# Tuning a nanobody against rubrerythrin

The target, rubrerythrin from Caldanaerobius (possibly a single domain): MTEYYDFISKVYYALIDEAKAIKSYNVLLKMAPEEDIEIIKSIIEDEEKHYRYFLSMYMSMTYQAPPMFEIEVHLADEYADALEDALNDELGAAKYYMQILLLAPNMYYKERIHSIIVDEQIHATKLEHVYVKED

The starting nanobody (VHH): QVQLVETGGGLVQPGGSLRLSCAASGFTFKDYFFGWARQVPGKGLEWVSYIDADGFTVYQDSVKGRFTISRDNAKSTVYLQMNSLKPEDTAVYYCATGLFDIEDYSPKTSWGQGTQVTVSS

Folding the sequences together gives this model.
């Protein structure tokens, strides 16, 4: 498998992962108390931005729209548990996206993926703060 | 609602120039990538160029050095400057962007209605 194909495959998985994040945070938003709503909305906006970057990378390198996919999300019943799961998901995404960064074929894609990794880490920090406050 | 409206097509002689415009509305323009694709008569749809939110551009080999994609975030408009036009460039040109379907979050492409470019003497 070439580095090109490996990169495209990982970008496609990242696109699915971002879609899951967007859907999960929209569910989490319905569980959130008033004081947490704006932080969660800001994270959703970032995840939508990440989705667009990965979609752009996919289309520019393959000259095709990615295959359609379907996603299902299931959040914990308790808001605090759902926050902890989201935090862990953000950290997992950051770690996985590092693999994509290492395979990126040019500096523009590396810079974009790096900015996404930073955002995922910032999200984890924000979620930790929200989680502690709810305790 | 996302809307993309192309203008600037027309009839031009080989070697001539045209500038296509794509006016976009219904979303935060600066955050989106855009592409131009064309439908050549009797052939399928092929992409020509695209520009991401940060201004990074990609071109199909057959148009490199002749076509320039650009964006004006203040006017919510994407342009395709086409120079040194050839009869092979005759096509309906479409502006496009990428979204996701709100219900299943799968990737979705939004297209304009297209503008005809005809290169002929």

Residues are numbered sequentially along each chain, not by an antibody scheme. The site combined target helices with adjoining loops. The binder's CDR1 lay against target Arg52, Leu55 and Met59, and CDR2 reached target Tyr53, Ser60, Tyr108, Tyr109 and Arg112. CDR3 covered target Ile22, Tyr51 and the loop from Pro66 to Ile71.

All structures and binding effects here were computed, not measured. Each mutant was built on, and compared with, the best design so far, called the template. Substitutions always refer to the binder.

## 1. Binder positions 33, 105 and 107

The mutant p.Phe33His, p.Tyr105Phe, p.Pro107Trp scored far below the template. Phe33 had rested on target Leu55, Ser56 and Met59, Tyr105 on target Ile22, Lys23 and Ile71, and Pro107 on target Pro66 and Phe69. No reliable complex emerged to show which disturbance mattered.

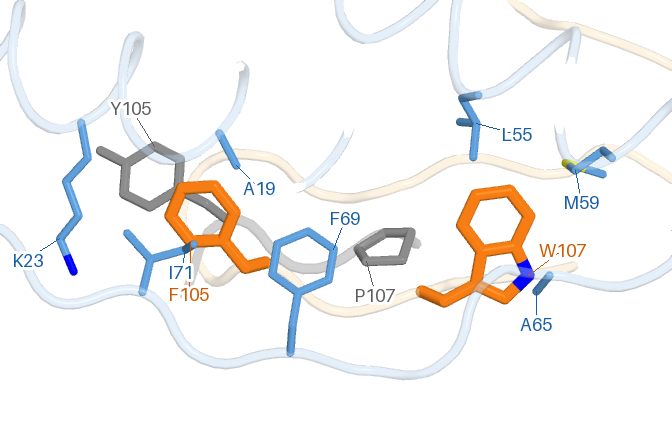
p.Tyr105Phe and p.Pro107Trp near target Lys23, Met59 and Phe69, with old side chains gray, new ones orange and target residues blue. Only one of the repeated predictions is pictured each time, with dashes for its possible hydrogen bonds; some don't hold up in repeat predictions, and the text doesn't count them.

## 2. Binder positions 33, 99 and 106

With p.Phe33Ala, p.Leu99Asp and p.Ser106Gly, predicted binding was greatly reduced, and the binder's placement was uncertain. Leu99 and Ser106 had only grazed the target, so losing the well-packed Phe33 ring was the likeliest cause, though it was not tested alone.

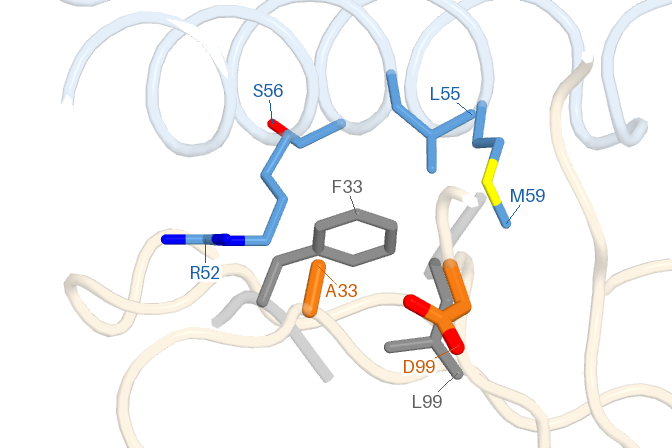
p.Phe33Ala and p.Leu99Asp beside target Arg52, Leu55, Ser56 and Met59.

## 3. Binder positions 32 and 104

The pair p.Tyr32Glu and p.Asp104Ile was strongly disfavored by the calculation. Tyr32 had leaned on target Arg52, while Asp104 skimmed the target loop. Glutamate may have been a poor replacement for an aromatic face against arginine, but no dependable structure was available to check.

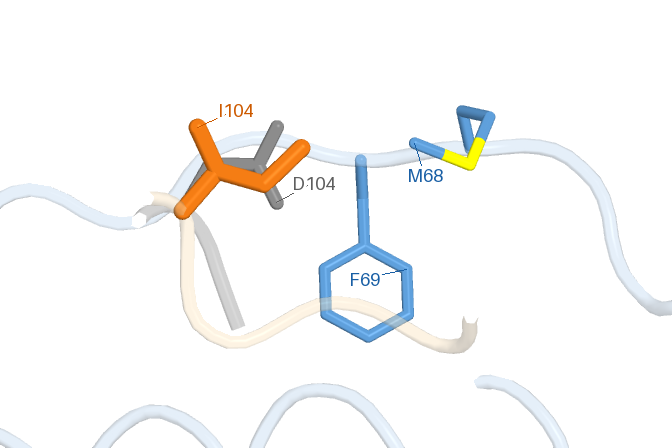
p.Asp104Ile near target Met68 and Phe69.

## 4. Binder positions 33 and 105

For p.Phe33Tyr with p.Tyr105Phe, predicted affinity was much lower. Merely adding one hydroxyl and removing another left the complex unresolved. Tyr105 had hydrogen-bonded to target Tyr51 through its backbone, which phenylalanine retains, so that contact did not explain the drop.

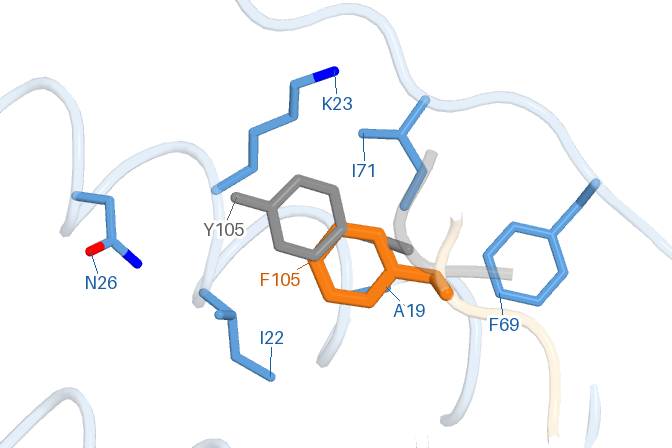
p.Tyr105Phe among target Ile22, Lys23, Asn26 and Ile71.

## 5. Binder positions 32, 56 and 105

Combining p.Tyr32Thr, p.Phe56Tyr and p.Tyr105Arg was computed to be highly unfavorable. The new contacts could not be established. Plausibly, threonine was too short to cover target Arg52, or arginine brought unwelcome positive charge toward target Lys23.

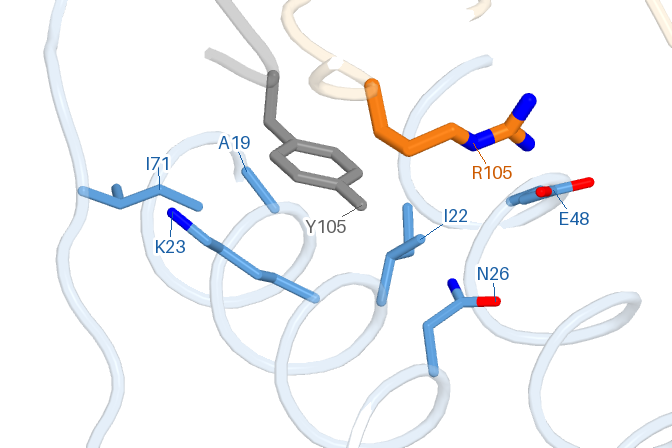
p.Tyr105Arg, laid onto the template's pose, near target Ile22, Lys23 and Glu48.

## 6. Binder positions 104 and 107

Introducing p.Asp104Met and p.Pro107Leu sharply reduced predicted binding, leaving no trustworthy model. Pro107 had nestled against target Pro66 and Phe69. Because proline also restricts the backbone, its replacement may have cost CDR3 both fit and shape.

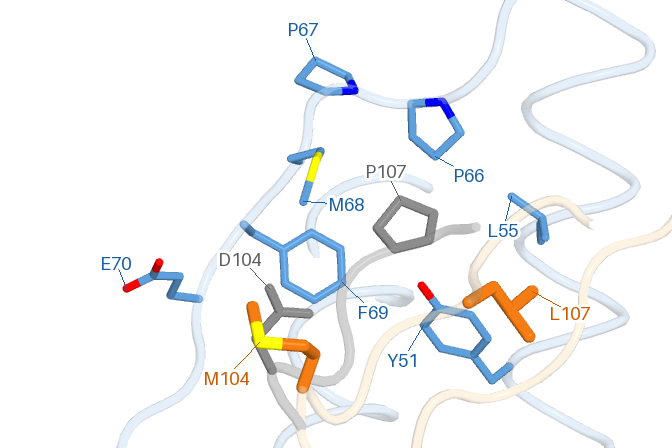
p.Pro107Leu and p.Asp104Met along target Pro66, Met68 and Phe69.

## 7. Binder position 104

Alone, p.Asp104Thr left predicted binding essentially unchanged, and it was not kept. Like aspartate, threonine only brushed target Phe69 and Ile71. Binder Ser106 gained a hydrogen bond to the target Phe69 backbone, and binder Pro107 met target Leu55, but added contacts brought no evident benefit.

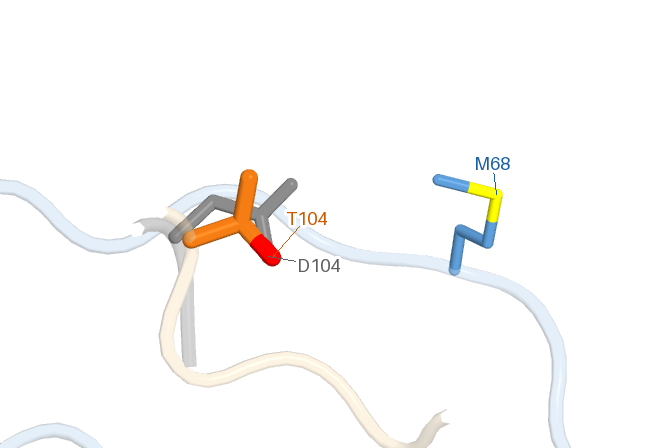
p.Asp104Thr beside target Met68.

## 8. Binder positions 106 and 107

The mutant carrying p.Ser106Lys and p.Pro107Glu scored far below the template and could not be placed reliably. It removed the proline and put charges where the binder had faced target Pro66, Met68 and Phe69, a nonpolar surface unlikely to repay their loss of water.

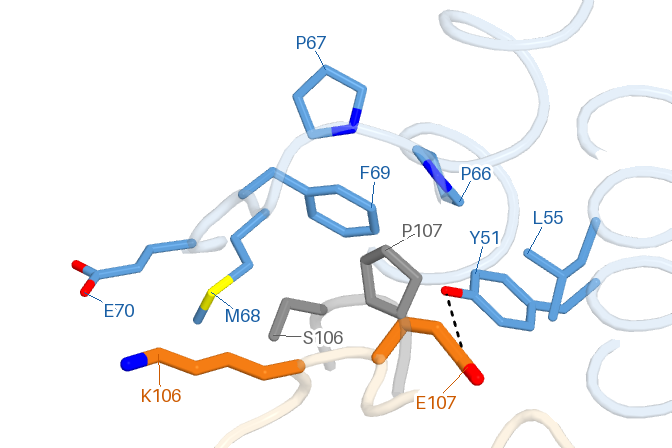
p.Pro107Glu and p.Ser106Lys near target Pro66, Met68 and Phe69.

## 9. Binder positions 31, 52 and 58

Together, p.Asp31Lys, p.Asp52Ile and p.Val58Leu gave much lower predicted affinity and no credible complex. The Asp31 backbone had hydrogen-bonded to target Arg52, whose charge might repel a lysine. The other substitutions added hydrophobic bulk near target Ser56 and Ser60, possibly crowding them.

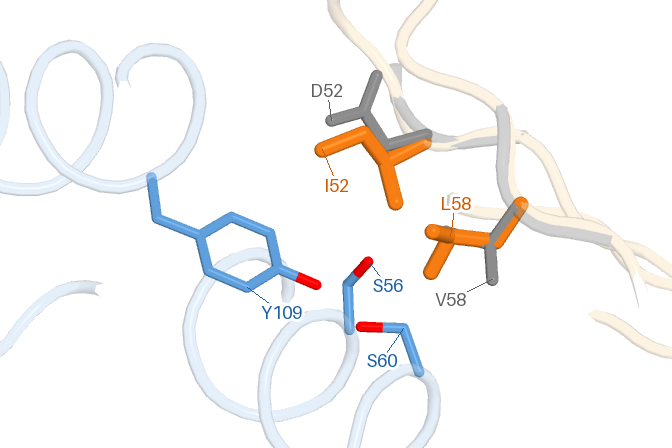
p.Val58Leu and p.Asp52Ile, laid onto the template's pose, near target Ser56, Ser60 and Tyr109.

## 10. Binder positions 32, 33 and 106

The set p.Tyr32Glu, p.Phe33Leu and p.Ser106Gln was heavily disfavored by the calculation. Its binding geometry remained uncertain. Both CDR1 rings that had covered the target helix from Arg52 to Met59 were gone, suggesting that their broad faces mattered.

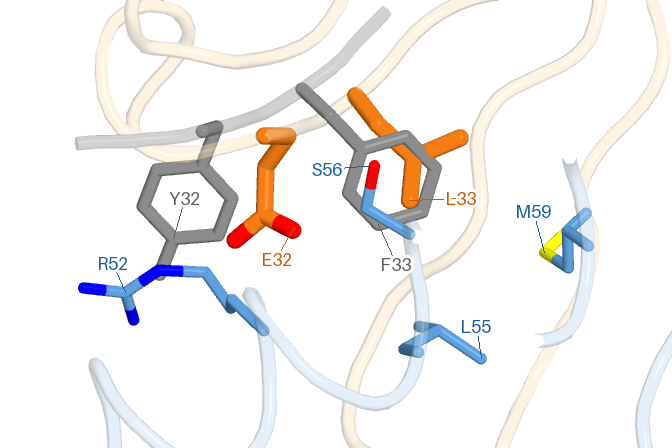
p.Phe33Leu and p.Tyr32Glu beside target Arg52, Leu55 and Met59.

## 11. Binder position 56

With p.Phe56Tyr, predicted affinity stayed about the same, and the template was retained. Either ring lay against target Tyr108 and Tyr109, and the added hydroxyl found no hydrogen-bond partner on the target.

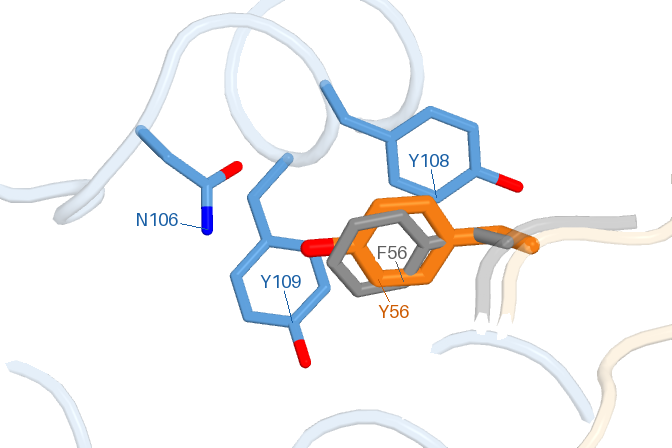
p.Phe56Tyr near target Asn106, Tyr108 and Tyr109.

## 12. Binder positions 56 and 58

Pairing p.Phe56Tyr with p.Val58Thr improved predicted binding, and this mutant became the template. Tyr56 kept its aromatic packing and now hydrogen-bonded to target Asn106. Thr58, similar to valine in shape but more polar, stayed against target Ser60. The binder's Gln60 backbone also bonded to target Tyr63, and binder Tyr105 reached target Ala19.

Since p.Phe56Tyr alone had been neutral, threonine apparently made the difference, either by itself or in cooperation with tyrosine.

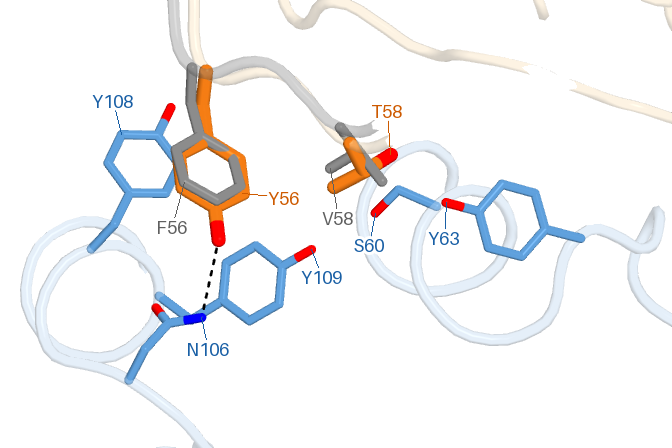
p.Phe56Tyr and p.Val58Thr with target Ser60, Tyr63, Asn106, Tyr108 and Tyr109.

## 13. Binder positions 104, 106 and 109

The mutant p.Asp104Thr, p.Ser106Gly, p.Thr109Ile scored above the template, and all three substitutions were carried forward. Thr104 formed a backbone-to-backbone hydrogen bond with target Ile71. Ile109 made hydrophobic contact with target Met59, which threonine had scarcely reached, while Gly106 gave up serine's packing against target Met68.

Elsewhere, binder Thr58 hydrogen-bonded to target Tyr63, and binder Tyr105 left target Ala19. Glycine's flexibility may have let CDR3 settle closer, but no substitution could be credited individually.

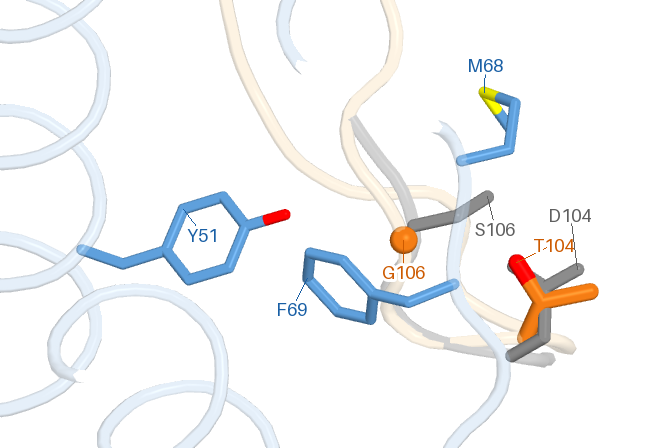
p.Ser106Gly and p.Asp104Thr near target Tyr51, Met68 and Phe69.

## 14. Binder positions 33 and 54

Adding p.Phe33Tyr and p.Asp54Glu was computed to be very unfavorable. Tyr33 retained phenylalanine's packing partners. Glu54 kept a hydrogen bond to target Tyr53 but lost the one to target Tyr108, the packing against both rings, and the salt bridge to target Arg112. The longer acid probably overshot this polar cluster, although Tyr33, also present in mutant 4, could have contributed.

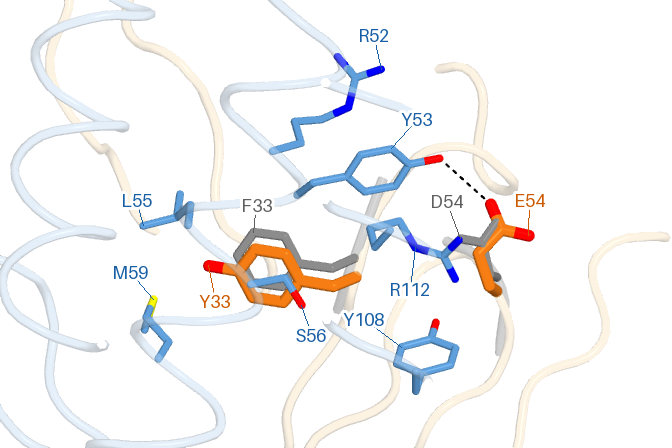
p.Phe33Tyr and p.Asp54Glu with target Tyr53, Leu55, Met59, Tyr108 and Arg112.

## 15. Binder positions 98 and 105

After p.Gly98Lys and p.Tyr105Phe, predicted binding was drastically reduced, with no convincing bound arrangement. Gly98 had sat close to target Arg52 and Leu55, where a long cation might clash or be repelled. Every mutant replacing Tyr105 had fared badly, but always alongside other substitutions.

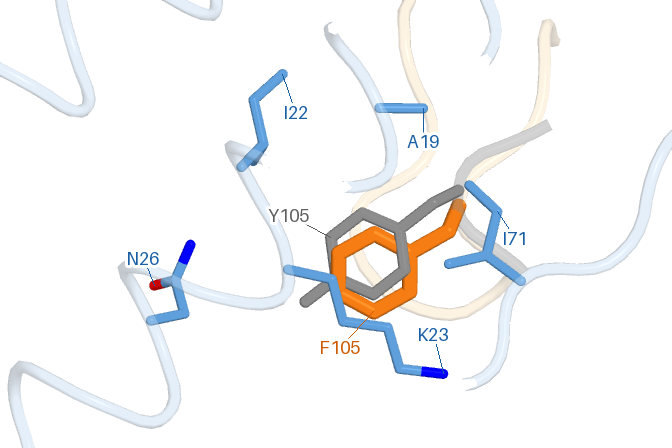
p.Tyr105Phe near target Ala19, Ile22, Lys23 and Ile71.

## 16. Binder positions 31, 54 and 106

The combination p.Asp31Asn, p.Asp54Asn and p.Gly106Asp scored far below the template. Asn31 preserved the backbone bond to target Arg52. Asn54 still hydrogen-bonded to target Tyr53 and Tyr108, but no longer packed against them or formed a salt bridge with target Arg112.

A new salt bridge from binder Asp106 to target Lys23 did not rescue the mutant. Read with mutant 14, this suggested that both charge and length mattered at binder position 54.

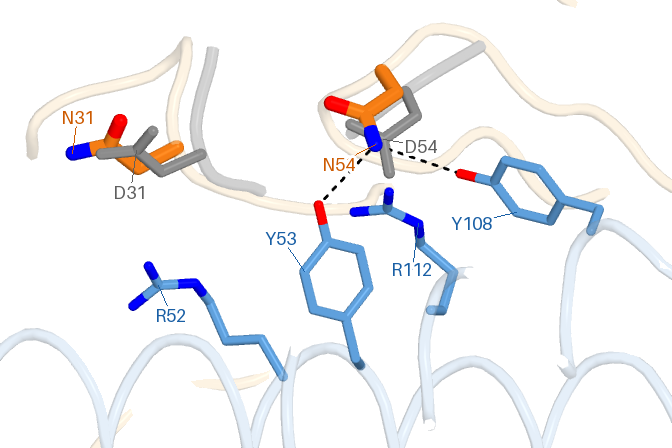
p.Asp54Asn and p.Asp31Asn with target Arg52, Tyr53, Tyr108 and Arg112.

## 17. Binder position 98

The single substitution p.Gly98Ala lowered predicted affinity. Alanine made only glancing contact with target Leu55 and Met59. Despite some new packing elsewhere, binder Phe100 parted from target Glu48, and binder Thr104 lost its backbone bond with target Ile71. One methyl group thus seemed enough to shift CDR3.

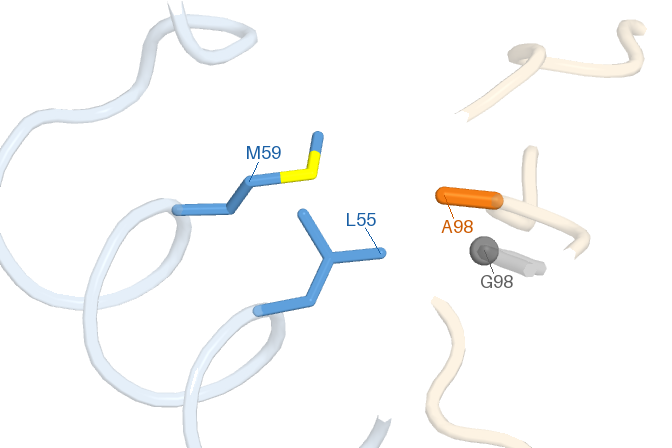
p.Gly98Ala beside target Leu55 and Met59.

## 18. Binder position 99

On its own, p.Leu99Asp was favored by the calculation and was kept. Leucine had hardly engaged target Tyr51 and Leu55, whereas aspartate lay against target Arg52 and formed a salt bridge, the probable source of the gain. Binder Pro107 also picked up target Met68. In mutant 2, the accompanying substitutions or the earlier template had presumably masked this benefit.

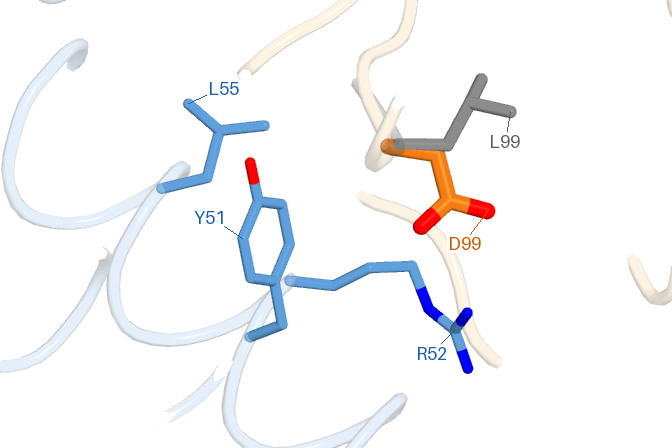
p.Leu99Asp with target Tyr51, Arg52 and Leu55.

## The resulting design and its lessons

Mutant 18 was the best overall, with predicted binding far above the start. It carried p.Phe56Tyr, p.Val58Thr, p.Leu99Asp, p.Asp104Thr, p.Ser106Gly and p.Thr109Ile, and its interface was modelled with confidence.

Final sequence: QVQLVETGGGLVQPGGSLRLSCAASGFTFKDYFFGWARQVPGKGLEWVSYIDADGYTTYQDSVKGRFTISRDNAKSTVYLQMNSLKPEDTAVYYCATGDFDIETYGPKISWGQGTQVTVSS

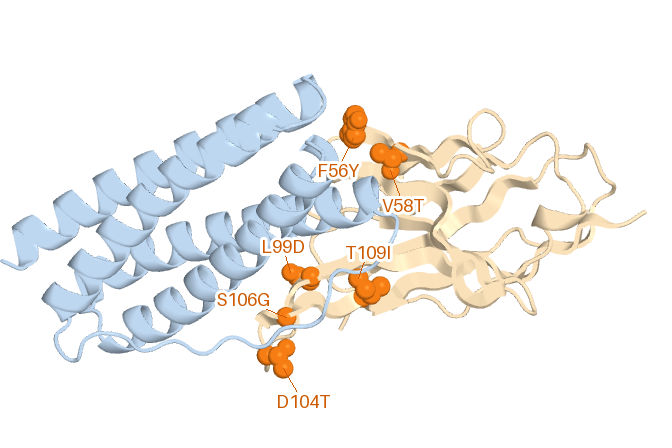
The final complex, with the target pale blue, the binder pale orange and side chains differing from the start as orange spheres.

The predictions favored short acids facing the target's arginines: binder Asp99 at target Arg52, and binder Asp54 among target Tyr53, Tyr108 and Arg112. They also favored keeping the binder's rings, with Tyr32 and Phe33 on the target helix bearing Arg52 and Met59, Phe100 and Tyr105 around target Ile22, and Pro107 against the target loop. That evidence came from combined substitutions, and Phe100 was never varied.

Around this core, the calculations preferred the hydroxyl-bearing pair Tyr56 and Thr58 in CDR2 and, as a group in CDR3, small Thr104, flexible Gly106 and hydrophobic Ile109. They argued against enlarging binder Gly98, lengthening or neutralizing Asp54, and combinations that stripped the packing rings or put charges at binder positions 106 and 107.